Substitutions in a minibinder against bacterial 5-hydroxyisourate hydrolase

The target was bacterial 5-hydroxyisourate hydrolase: MGKLTTHVLDTANGKPGTNIIISLYQRTDSGSTLIKSTTTNHDGRTDEPLLEGQSLTAGKYELVFETAQYFRAIGVEVDEIPFLDDVVIRFGLNNTEQHYHVPLLVSPYSFSTYRGS

The starting binder was: GRERISAARLREIRELARRLEGSESLESAREIIEELEKIAVSEFFLPLYRAAKVLLERAEEDPEITREDLEAMQQLGRETRERSEAIEAARRQ

The two are predicted to dock like this:
Amino acid sequence: MGKLTTHVLDTANGKPGTNIIISLYQRTDSGSTLIKSTTTNHDGRTDEPLLEGQSLTAGKYELVFETAQYFRAIGVEVDEIPFLDDVVIRFGLNNTEQHYHVPLLVSPYSFSTYRGS
Amino acid sequence: GRERISAARLREIRELARRLEGSESLESAREIIEELEKIAVSEFFLPLYRAAKVLLERAEEDPEITREDLEAMQQLGRETRERSEAIEAARRQ
């Protein structure tokens, strides 16, 4: 059964990115459509897959992580206009039977992602 | 102030990072992180060390989460290696 999952790791403070707002959009010819909005749990994951089963369809997608809000909430000093604001990852899903893991490693000044499984 | 990393120490970090990038278990990754800890990882690499410690301190029996954590550890190894290589290249200029 295919699914889409994520995991946020706060590399500045060495801990899971907890209570980070994540929004998932599907990009189509007519524009972007919000599929769901959720928050990361105590482990920096979401309690349910972002997509699974019949909701996992091939297409273009976008994840928006509200990371500047997270760093402010935990007391990290960020500029009034943060260098990294929301972090946006655009990606494609092709095989609806695969597990797609799209994690985020993030600090106030740098981020990376990779395709996991 | 930031502590400058000697060329010898930077090479040690790069070599440990390569091993971490290629690790096939969280157990072997733990051993590599313990070696990194012994060489007094500087503030330049501290965020990656902190992140790796979080992944290792979780007792997790779910094989999917264990796989995801191993993949994250391998990525941290890759980024550490790339960062150390970038520093080495900059110092040669």

Every structure here was modelled, and every effect on binding is a prediction, not a measurement.

Design 1. Arg67→Pro replaced an arginine in helix 4 of the starting binder that hydrogen-bonded to target His99 and the backbone of target Ser117. The result was predicted to be a far worse binder. Proline made no lasting contact, and the salt bridge from binder Glu64 to target Lys3 also disappeared. Because proline lacks the amide hydrogen that a helix uses for internal bonding, local distortion probably mattered more than the missing arginine contacts.

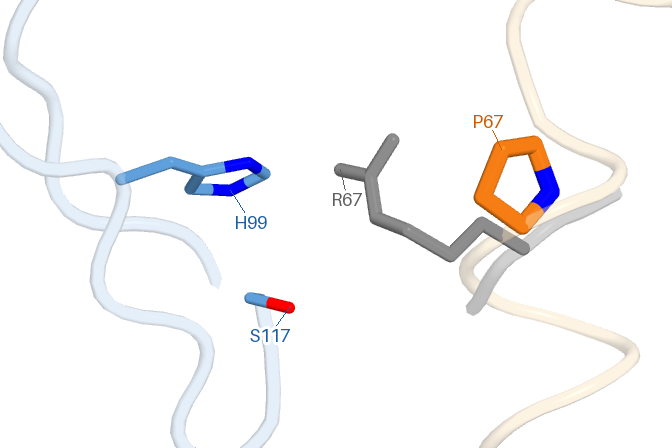
Arg67→Pro near target His99 and Ser117, with the old side chain gray, the new one orange and target residues blue. Only one of the repeated predictions is pictured each time, with dashes for its possible hydrogen bonds; some don't hold up in repeat predictions, and the text doesn't count them.

Design 2. Glu79→Pro, further along helix 4, removed a glutamate that hydrogen-bonded to target Ser112. Versus the parent, still the starting binder, it was predicted to bind worse. Pro79 found no steady partner, and contacts shifted elsewhere, with binder Leu48 reaching target Thr11 and binder Arg67 releasing target His99. Strain in the helix was a likelier cause than the loss of the hydrogen bond to the serine.

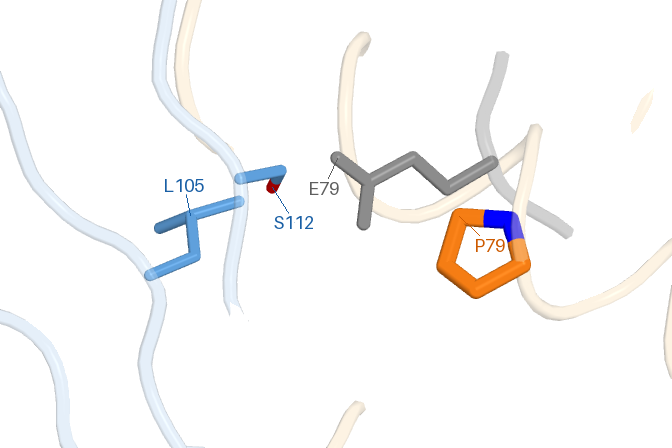
Glu79→Pro beside target Leu105 and Ser112.

Design 3. Pro47→Gly + Glu68→Gln changed a helix 3 proline that rested on target Thr11 and a helix 4 glutamate that formed a salt bridge with target Arg45 and lay against His101. Engineered into the parent, the pair tightened predicted binding, and this design became the parent. Gln68 hydrogen-bonded to target Thr5 and Arg45 while staying against His101. Gly47 only grazed the target, but binder Phe44 and Leu48 now met target Thr11, and Leu48 also reached target Leu105. Closer seating of helix 3 and the new hydrogen bonds may both have helped, although this design could not separate them.

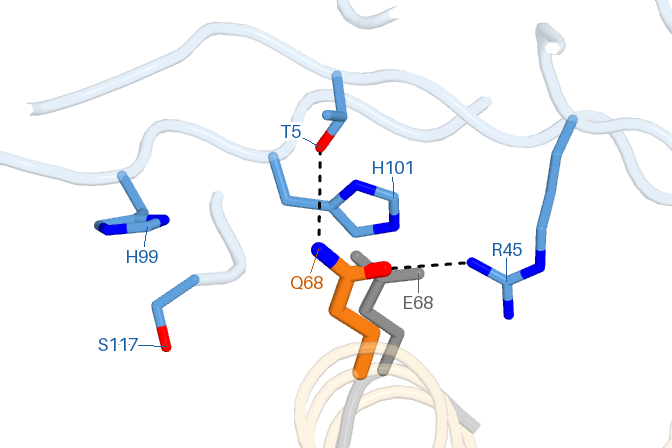
Glu68→Gln among target Thr5, Arg45, His99, His101 and Ser117.

Design 4. Arg58→Glu reversed the charge of a binder loop residue that lay against target Asp43 in a salt bridge. Introducing it greatly decreased the predicted affinity, and the binder could no longer be placed reliably on the target. No new contacts could therefore be assigned, but turning an attractive ion pair into two neighbouring carboxylates was a plausible cause.

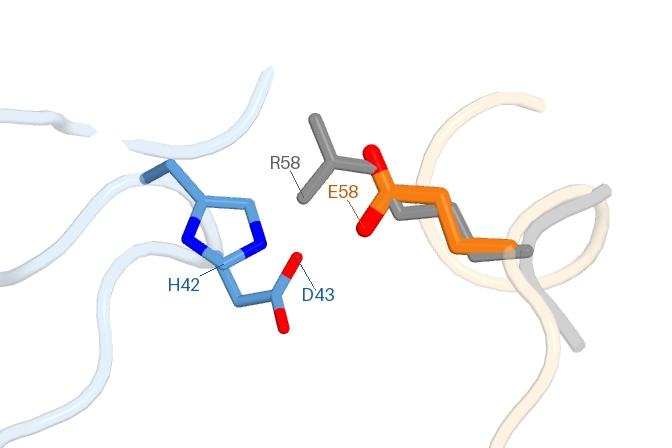
Arg58→Glu laid onto the parent's pose, near target His42 and Asp43.

Design 5. Glu71→Ser shortened a helix 4 side chain that lay along target Gly116 and Ser117 and hydrogen-bonded to both the backbone and side chain of the latter. Under this substitution, the modelled interface became weaker. Ser71 kept only the bond to the backbone, suggesting that it was too short to cover the end of the target chain as glutamate had.

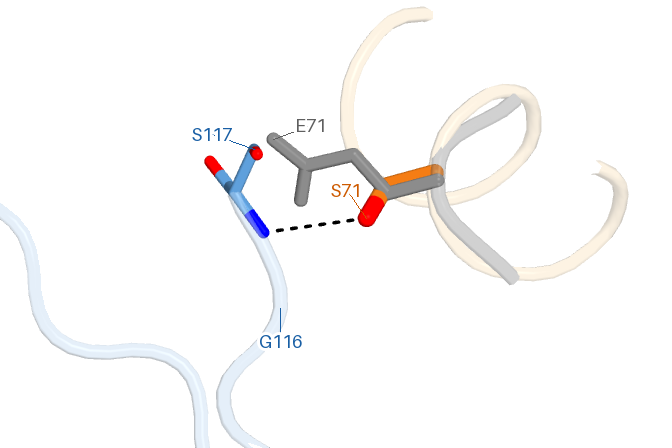
Glu71→Ser beside target Gly116 and Ser117.

Design 6. Glu43→Leu put a hydrophobic residue in a binder loop where glutamate had merely brushed target Thr11. The prediction was a better binder, and the substitution was carried forward. Leucine touched Thr11 just as lightly, so the contacts did not explain the gain.

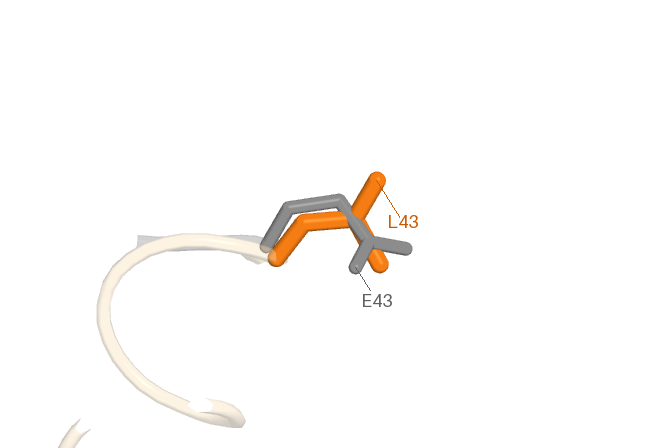
Glu43→Leu, with no target residue near enough to be drawn.

Design 7. Arg58→Glu + Glu79→Ile removed both the loop's salt bridge to target Asp43 and the hydrogen bond from helix 4 to target Ser112. Versus the parent, now design 6, the pair was predicted to bind about equally well and was not kept. Glu58 sat near the like charge of target Asp43 but formed a salt bridge with target Arg45, while Ile79 lightly touched target Leu105 and Ser112. The neutral result could have concealed opposing effects of the two substitutions.

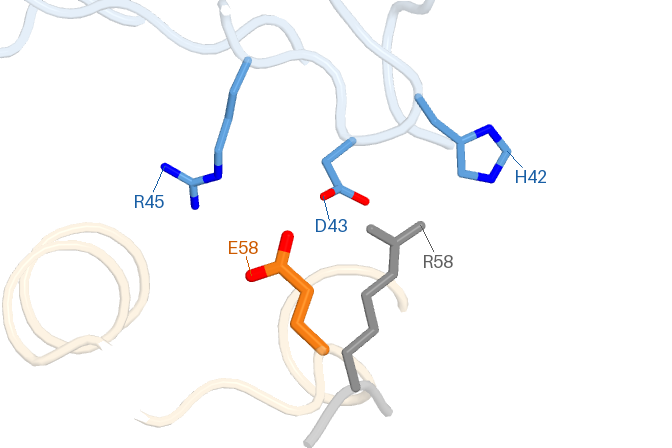
Arg58→Glu near target His42, Asp43 and Arg45.

Design 8. Arg58→Glu was next made alone in the same parent, again removing the partner of target Asp43. The substitution loosened predicted binding sharply, and no dependable arrangement of the complex emerged. Charge repulsion remained the likely cause. Comparison with design 7 suggested that Ile79 had offset a substantial penalty there.

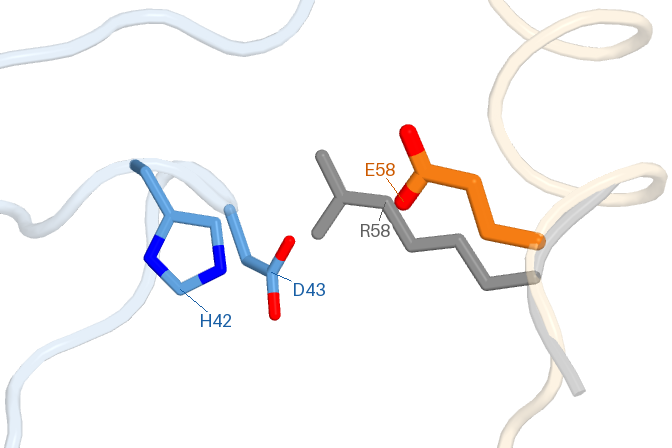
Arg58→Glu superimposed on the parent's pose, beside target His42 and Asp43.

Design 9. Ala72→Glu placed a longer, charged side chain in helix 4, where alanine had scarcely reached target Tyr114. Introducing it decreased the computed affinity. Glu72 hydrogen-bonded to target His7 and lay against Leu9 and Leu105, but binder Ala51 and Leu55 lost their contacts with target Gly14 and His7, respectively. The new bond probably did not repay the cost of drawing a carboxylate out of water and setting it among leucines.

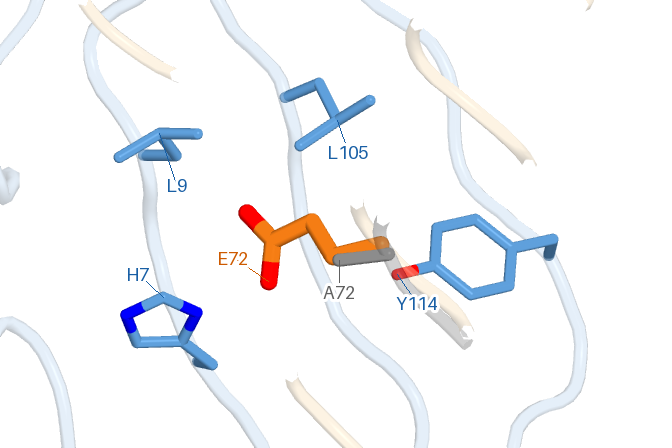
Ala72→Glu among target His7, Leu9, Leu105 and Tyr114.

Design 10. Gln68→Glu restored the original acid in helix 4, where the parent's glutamine hydrogen-bonded to target Arg45 and His99 and rested on His101. Under this reversal, the interface was predicted to become weaker. Glu68 regained its salt bridge to Arg45 and stayed on His101, but made no bond to His99. An amide can both donate and accept hydrogen bonds and is cheaper to shield from water, which may have outweighed the ion pair in this parent.

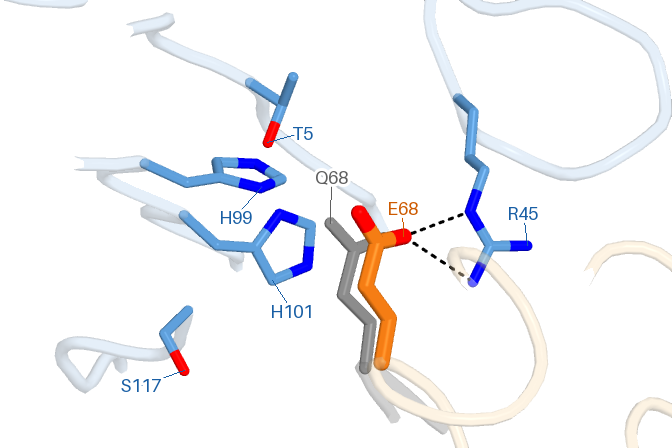
Gln68→Glu among target Thr5, Arg45, His99, His101 and Ser117.

Design 11. Leu48→Tyr enlarged a helix 3 residue that nestled against target Thr11 and Leu105. The design was predicted to be a worse binder. Tyrosine kept the same partners, so the contacts offered no clear explanation; its rigid ring and polar hydroxyl may have suited the patch less well than leucine's aliphatic branches.

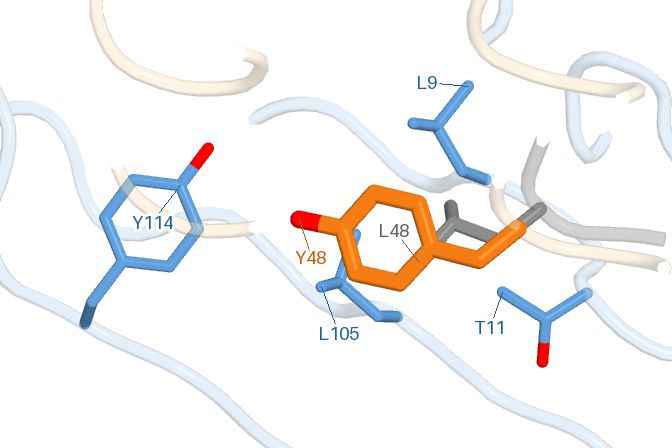
Leu48→Tyr near target Leu9, Thr11, Leu105 and Tyr114.

Design 12. Ala72→Tyr set an aromatic ring at the helix 4 position that had only skimmed target Tyr114. Versus the parent, it was expected to bind about equally well, and alanine was retained. Tyr72 lay against target Leu9, Leu105 and Tyr114, and binder Phe44 reached target Ser110. However, binder Glu60 approached the like charge of target Asp43, and binder Glu79 lost its bond to target Ser112. The site evidently had room for a ring, but these changes may have cancelled the added packing.

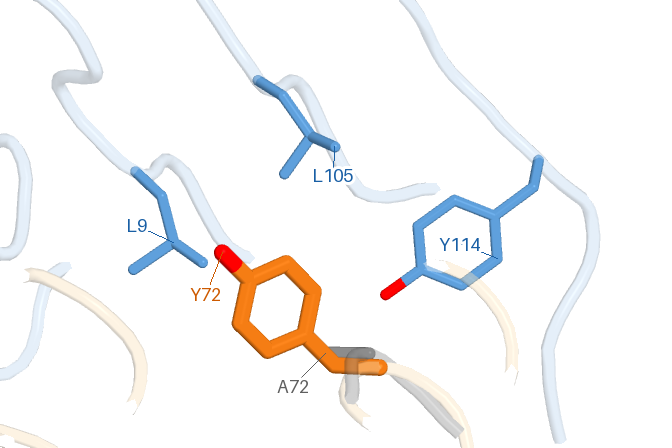
Ala72→Tyr beside target Leu9, Leu105 and Tyr114.

Design 13. Arg58→Asn exchanged the loop arginine paired with target Asp43 for a short, neutral amide. Engineered into the parent, it loosened predicted binding. Asn58 lay against target Leu9 and formed no salt bridge. Since no negative charge had been added, the loss suggested that arginine's attraction to Asp43 was valuable in itself.

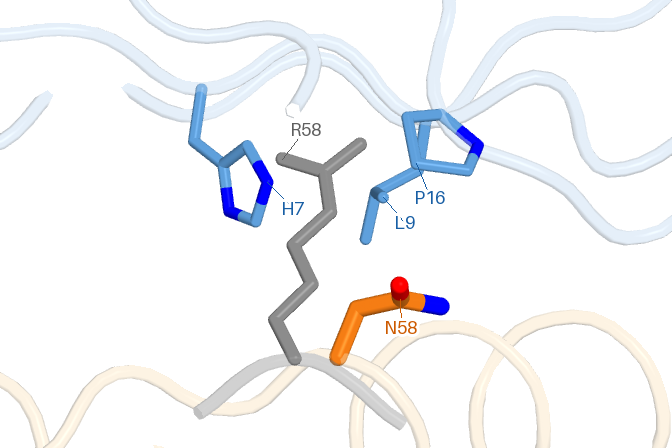
Arg58→Asn near target His7, Leu9 and Pro16, with the parent laid onto the new pose.

Design 14. Ala51→Tyr enlarged a helix 3 alanine that sat against target Gly14 and Lys15, close enough for a hydrogen bond between its backbone and that of Gly14. Introducing the ring decreased the predicted affinity. Tyr51 bonded to target His7 and touched Leu9, Gly14, Lys15 and Pro16, but the backbone bond was gone, and binder Leu55 lost its hold on target His7 and Leu9. The tyrosine apparently gained its contacts by displacing a neighbour and disturbing a close fit.

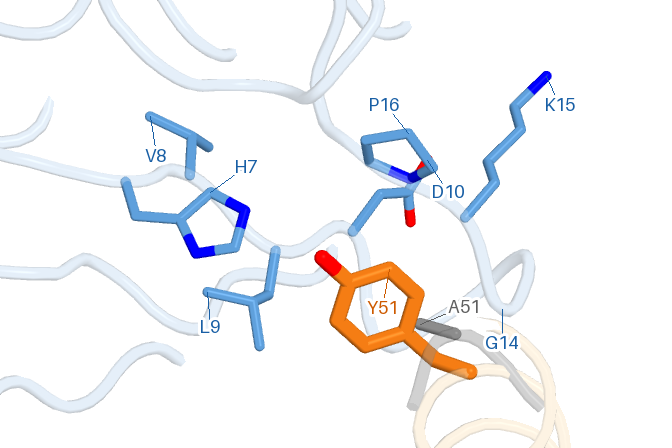
Ala51→Tyr among target residues including His7, Leu9, Gly14, Lys15 and Pro16.

Design 15. Gly47→Pro returned proline to helix 3, where glycine made only glancing contact with target Asp10, Thr11 and Gly14. Under this substitution, the computed interface became weaker. Pro47 rested on target Thr11, and binder Val54 gained target Gly14 and Lys15, but binder Leu48, Ala51 and Leu55 came away from target Thr11, Gly14 and His7, respectively. This reversal isolated a benefit of glycine, which probably let the rest of the helix seat more favourably.

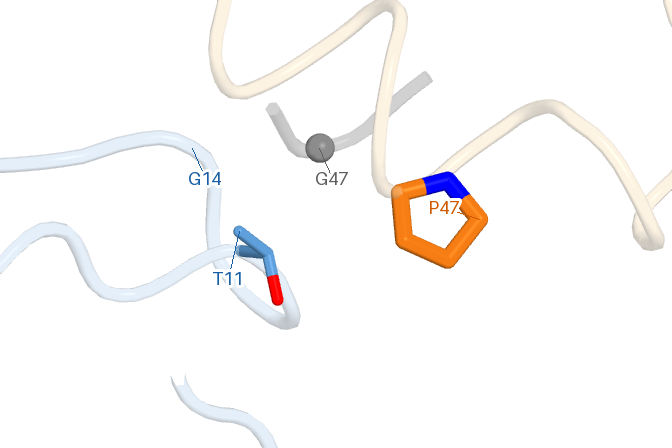
Gly47→Pro beside target Thr11 and Gly14.

Design 16. Arg58→Glu + Ala72→Glu put acids in place of the loop arginine paired with target Asp43 and the helix 4 alanine at the edge of target Tyr114. The combination was predicted to give a worse binder. Glu58 formed a salt bridge with target Arg45 but remained near Asp43. Glu72 hydrogen-bonded to target His7 and, through its backbone, to Tyr114, while binder Leu55 lost contact with His7. The decline was milder than with Arg58→Glu alone, so the penalties did not simply add, perhaps because the new bonds helped hold the binder in place.

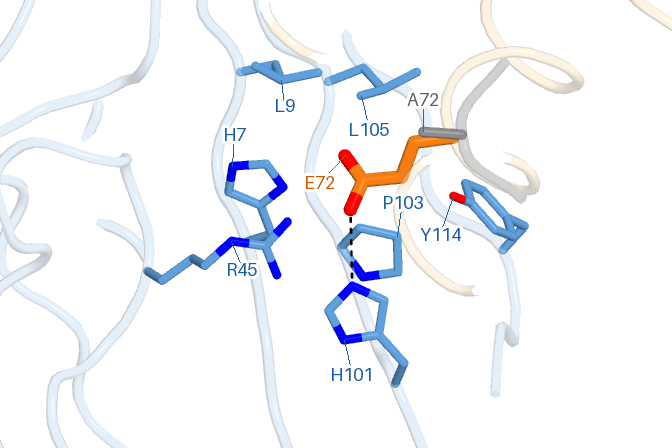
Ala72→Glu among target residues including His7, Leu9, Arg45, Leu105 and Tyr114.

Design 17. Glu79→Ile, made alone, replaced the helix 4 glutamate that hydrogen-bonded to target Ser112. Versus the parent, this design was predicted to bind better, and it became the new parent. Ile79 only brushed target Leu105 and Ser112, binder Leu55 left target His7, and binder Arg58 neared the like charge of target Arg45, so the contacts hardly accounted for the gain. Removing a charge near Leu105 may have helped, provided that the replacement, unlike proline, preserved the helix.

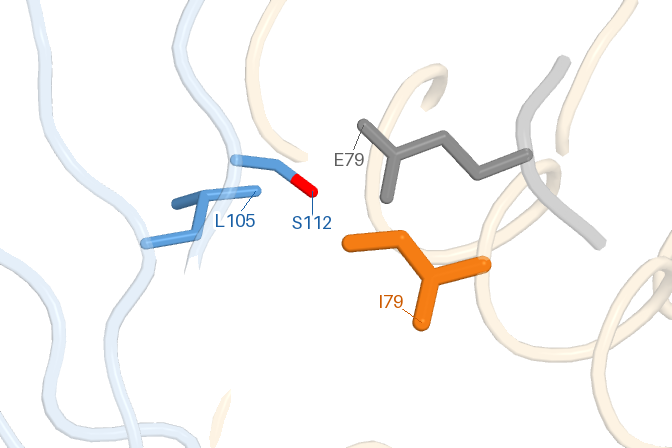
Glu79→Ile beside target Leu105 and Ser112.

Design 18. Arg67→Asn shortened the helix 4 residue that, in this parent, lay on target Ser117 and hydrogen-bonded to it. The substitution roughly preserved predicted binding and was not adopted. Asn67 scarcely reached Ser117, while binder Leu76 gained contact with target Leu105. Arginine's contacts thus seemed dispensable, supporting the inference that proline had acted here mainly through the backbone.

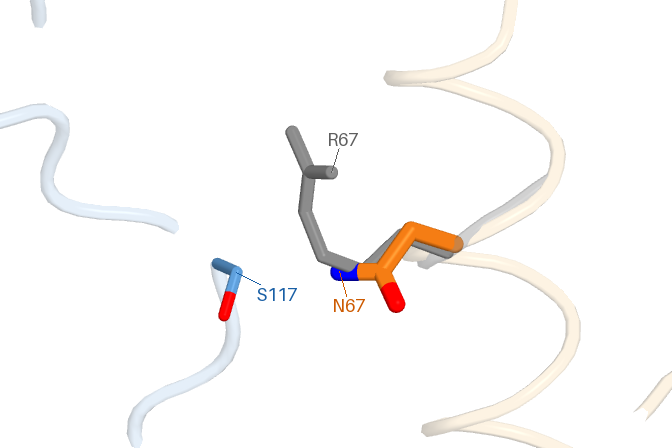
Arg67→Asn beside target Ser117.

Design 19. Gln68→Glu was repeated in the parent carrying Ile79, where the glutamine hydrogen-bonded to target Arg45 and rested on His101. Introducing it left the predicted affinity about unchanged, and glutamine was kept. Glu68 formed a salt bridge with Arg45 and stayed on His101, while binder Arg67 lost its bond to target Ser117. Unlike in design 10, there was no bond from glutamine to target His99 to lose, which may explain the different outcome.

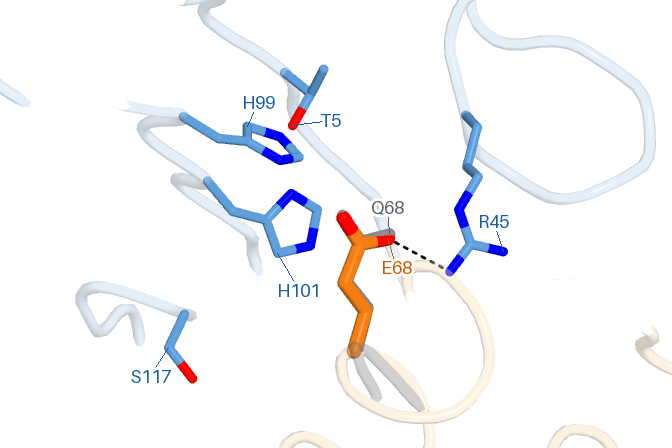
Gln68→Glu with target Thr5, Arg45, His99, His101 and Ser117.

The best binder overall was design 17, carrying Glu43→Leu + Pro47→Gly + Glu68→Gln + Glu79→Ile. It was predicted to bind far better than the starting binder, and its interface was modelled with confidence.

Its sequence was: GRERISAARLREIRELARRLEGSESLESAREIIEELEKIAVSLFFLGLYRAAKVLLERAEEDPEITRQDLEAMQQLGRITRERSEAIEAARRQ

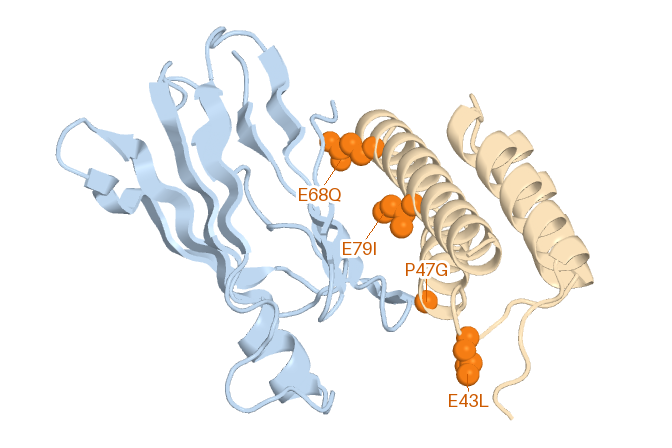
The whole final complex, with the target pale blue, the binder pale orange and the side chains that differ from the start as orange spheres.

Against this target, the predictions favoured a helix 3 seated closely on the stretch from target Leu9 to Pro16. Binder Gly47 and Ala51 suited that fit by being small, while Leu48, Val54 and Leu55 supplied aliphatic packing. In the following loop, they favoured a positive Arg58 opposite target Asp43. Along helix 4, they preferred the reach of Glu71 toward target Gly116 and Ser117, and Gln68 matched or bettered glutamate beside target Arg45. Binder Glu64 and Asp69 formed salt bridges with target Lys3 and Arg45, respectively, though neither was varied. At the margins, leucine at binder position 43 and isoleucine at 79 were preferred to glutamate despite making little contact.

The predictions disfavoured proline at binder positions 47, 67 and 79, tyrosine at 48 or 51, serine at 71, an acid at 72, and loss of the positive charge at 58, above all its reversal. Added contacts brought no predicted gain when they displaced existing packing or placed a charge among the target's leucines.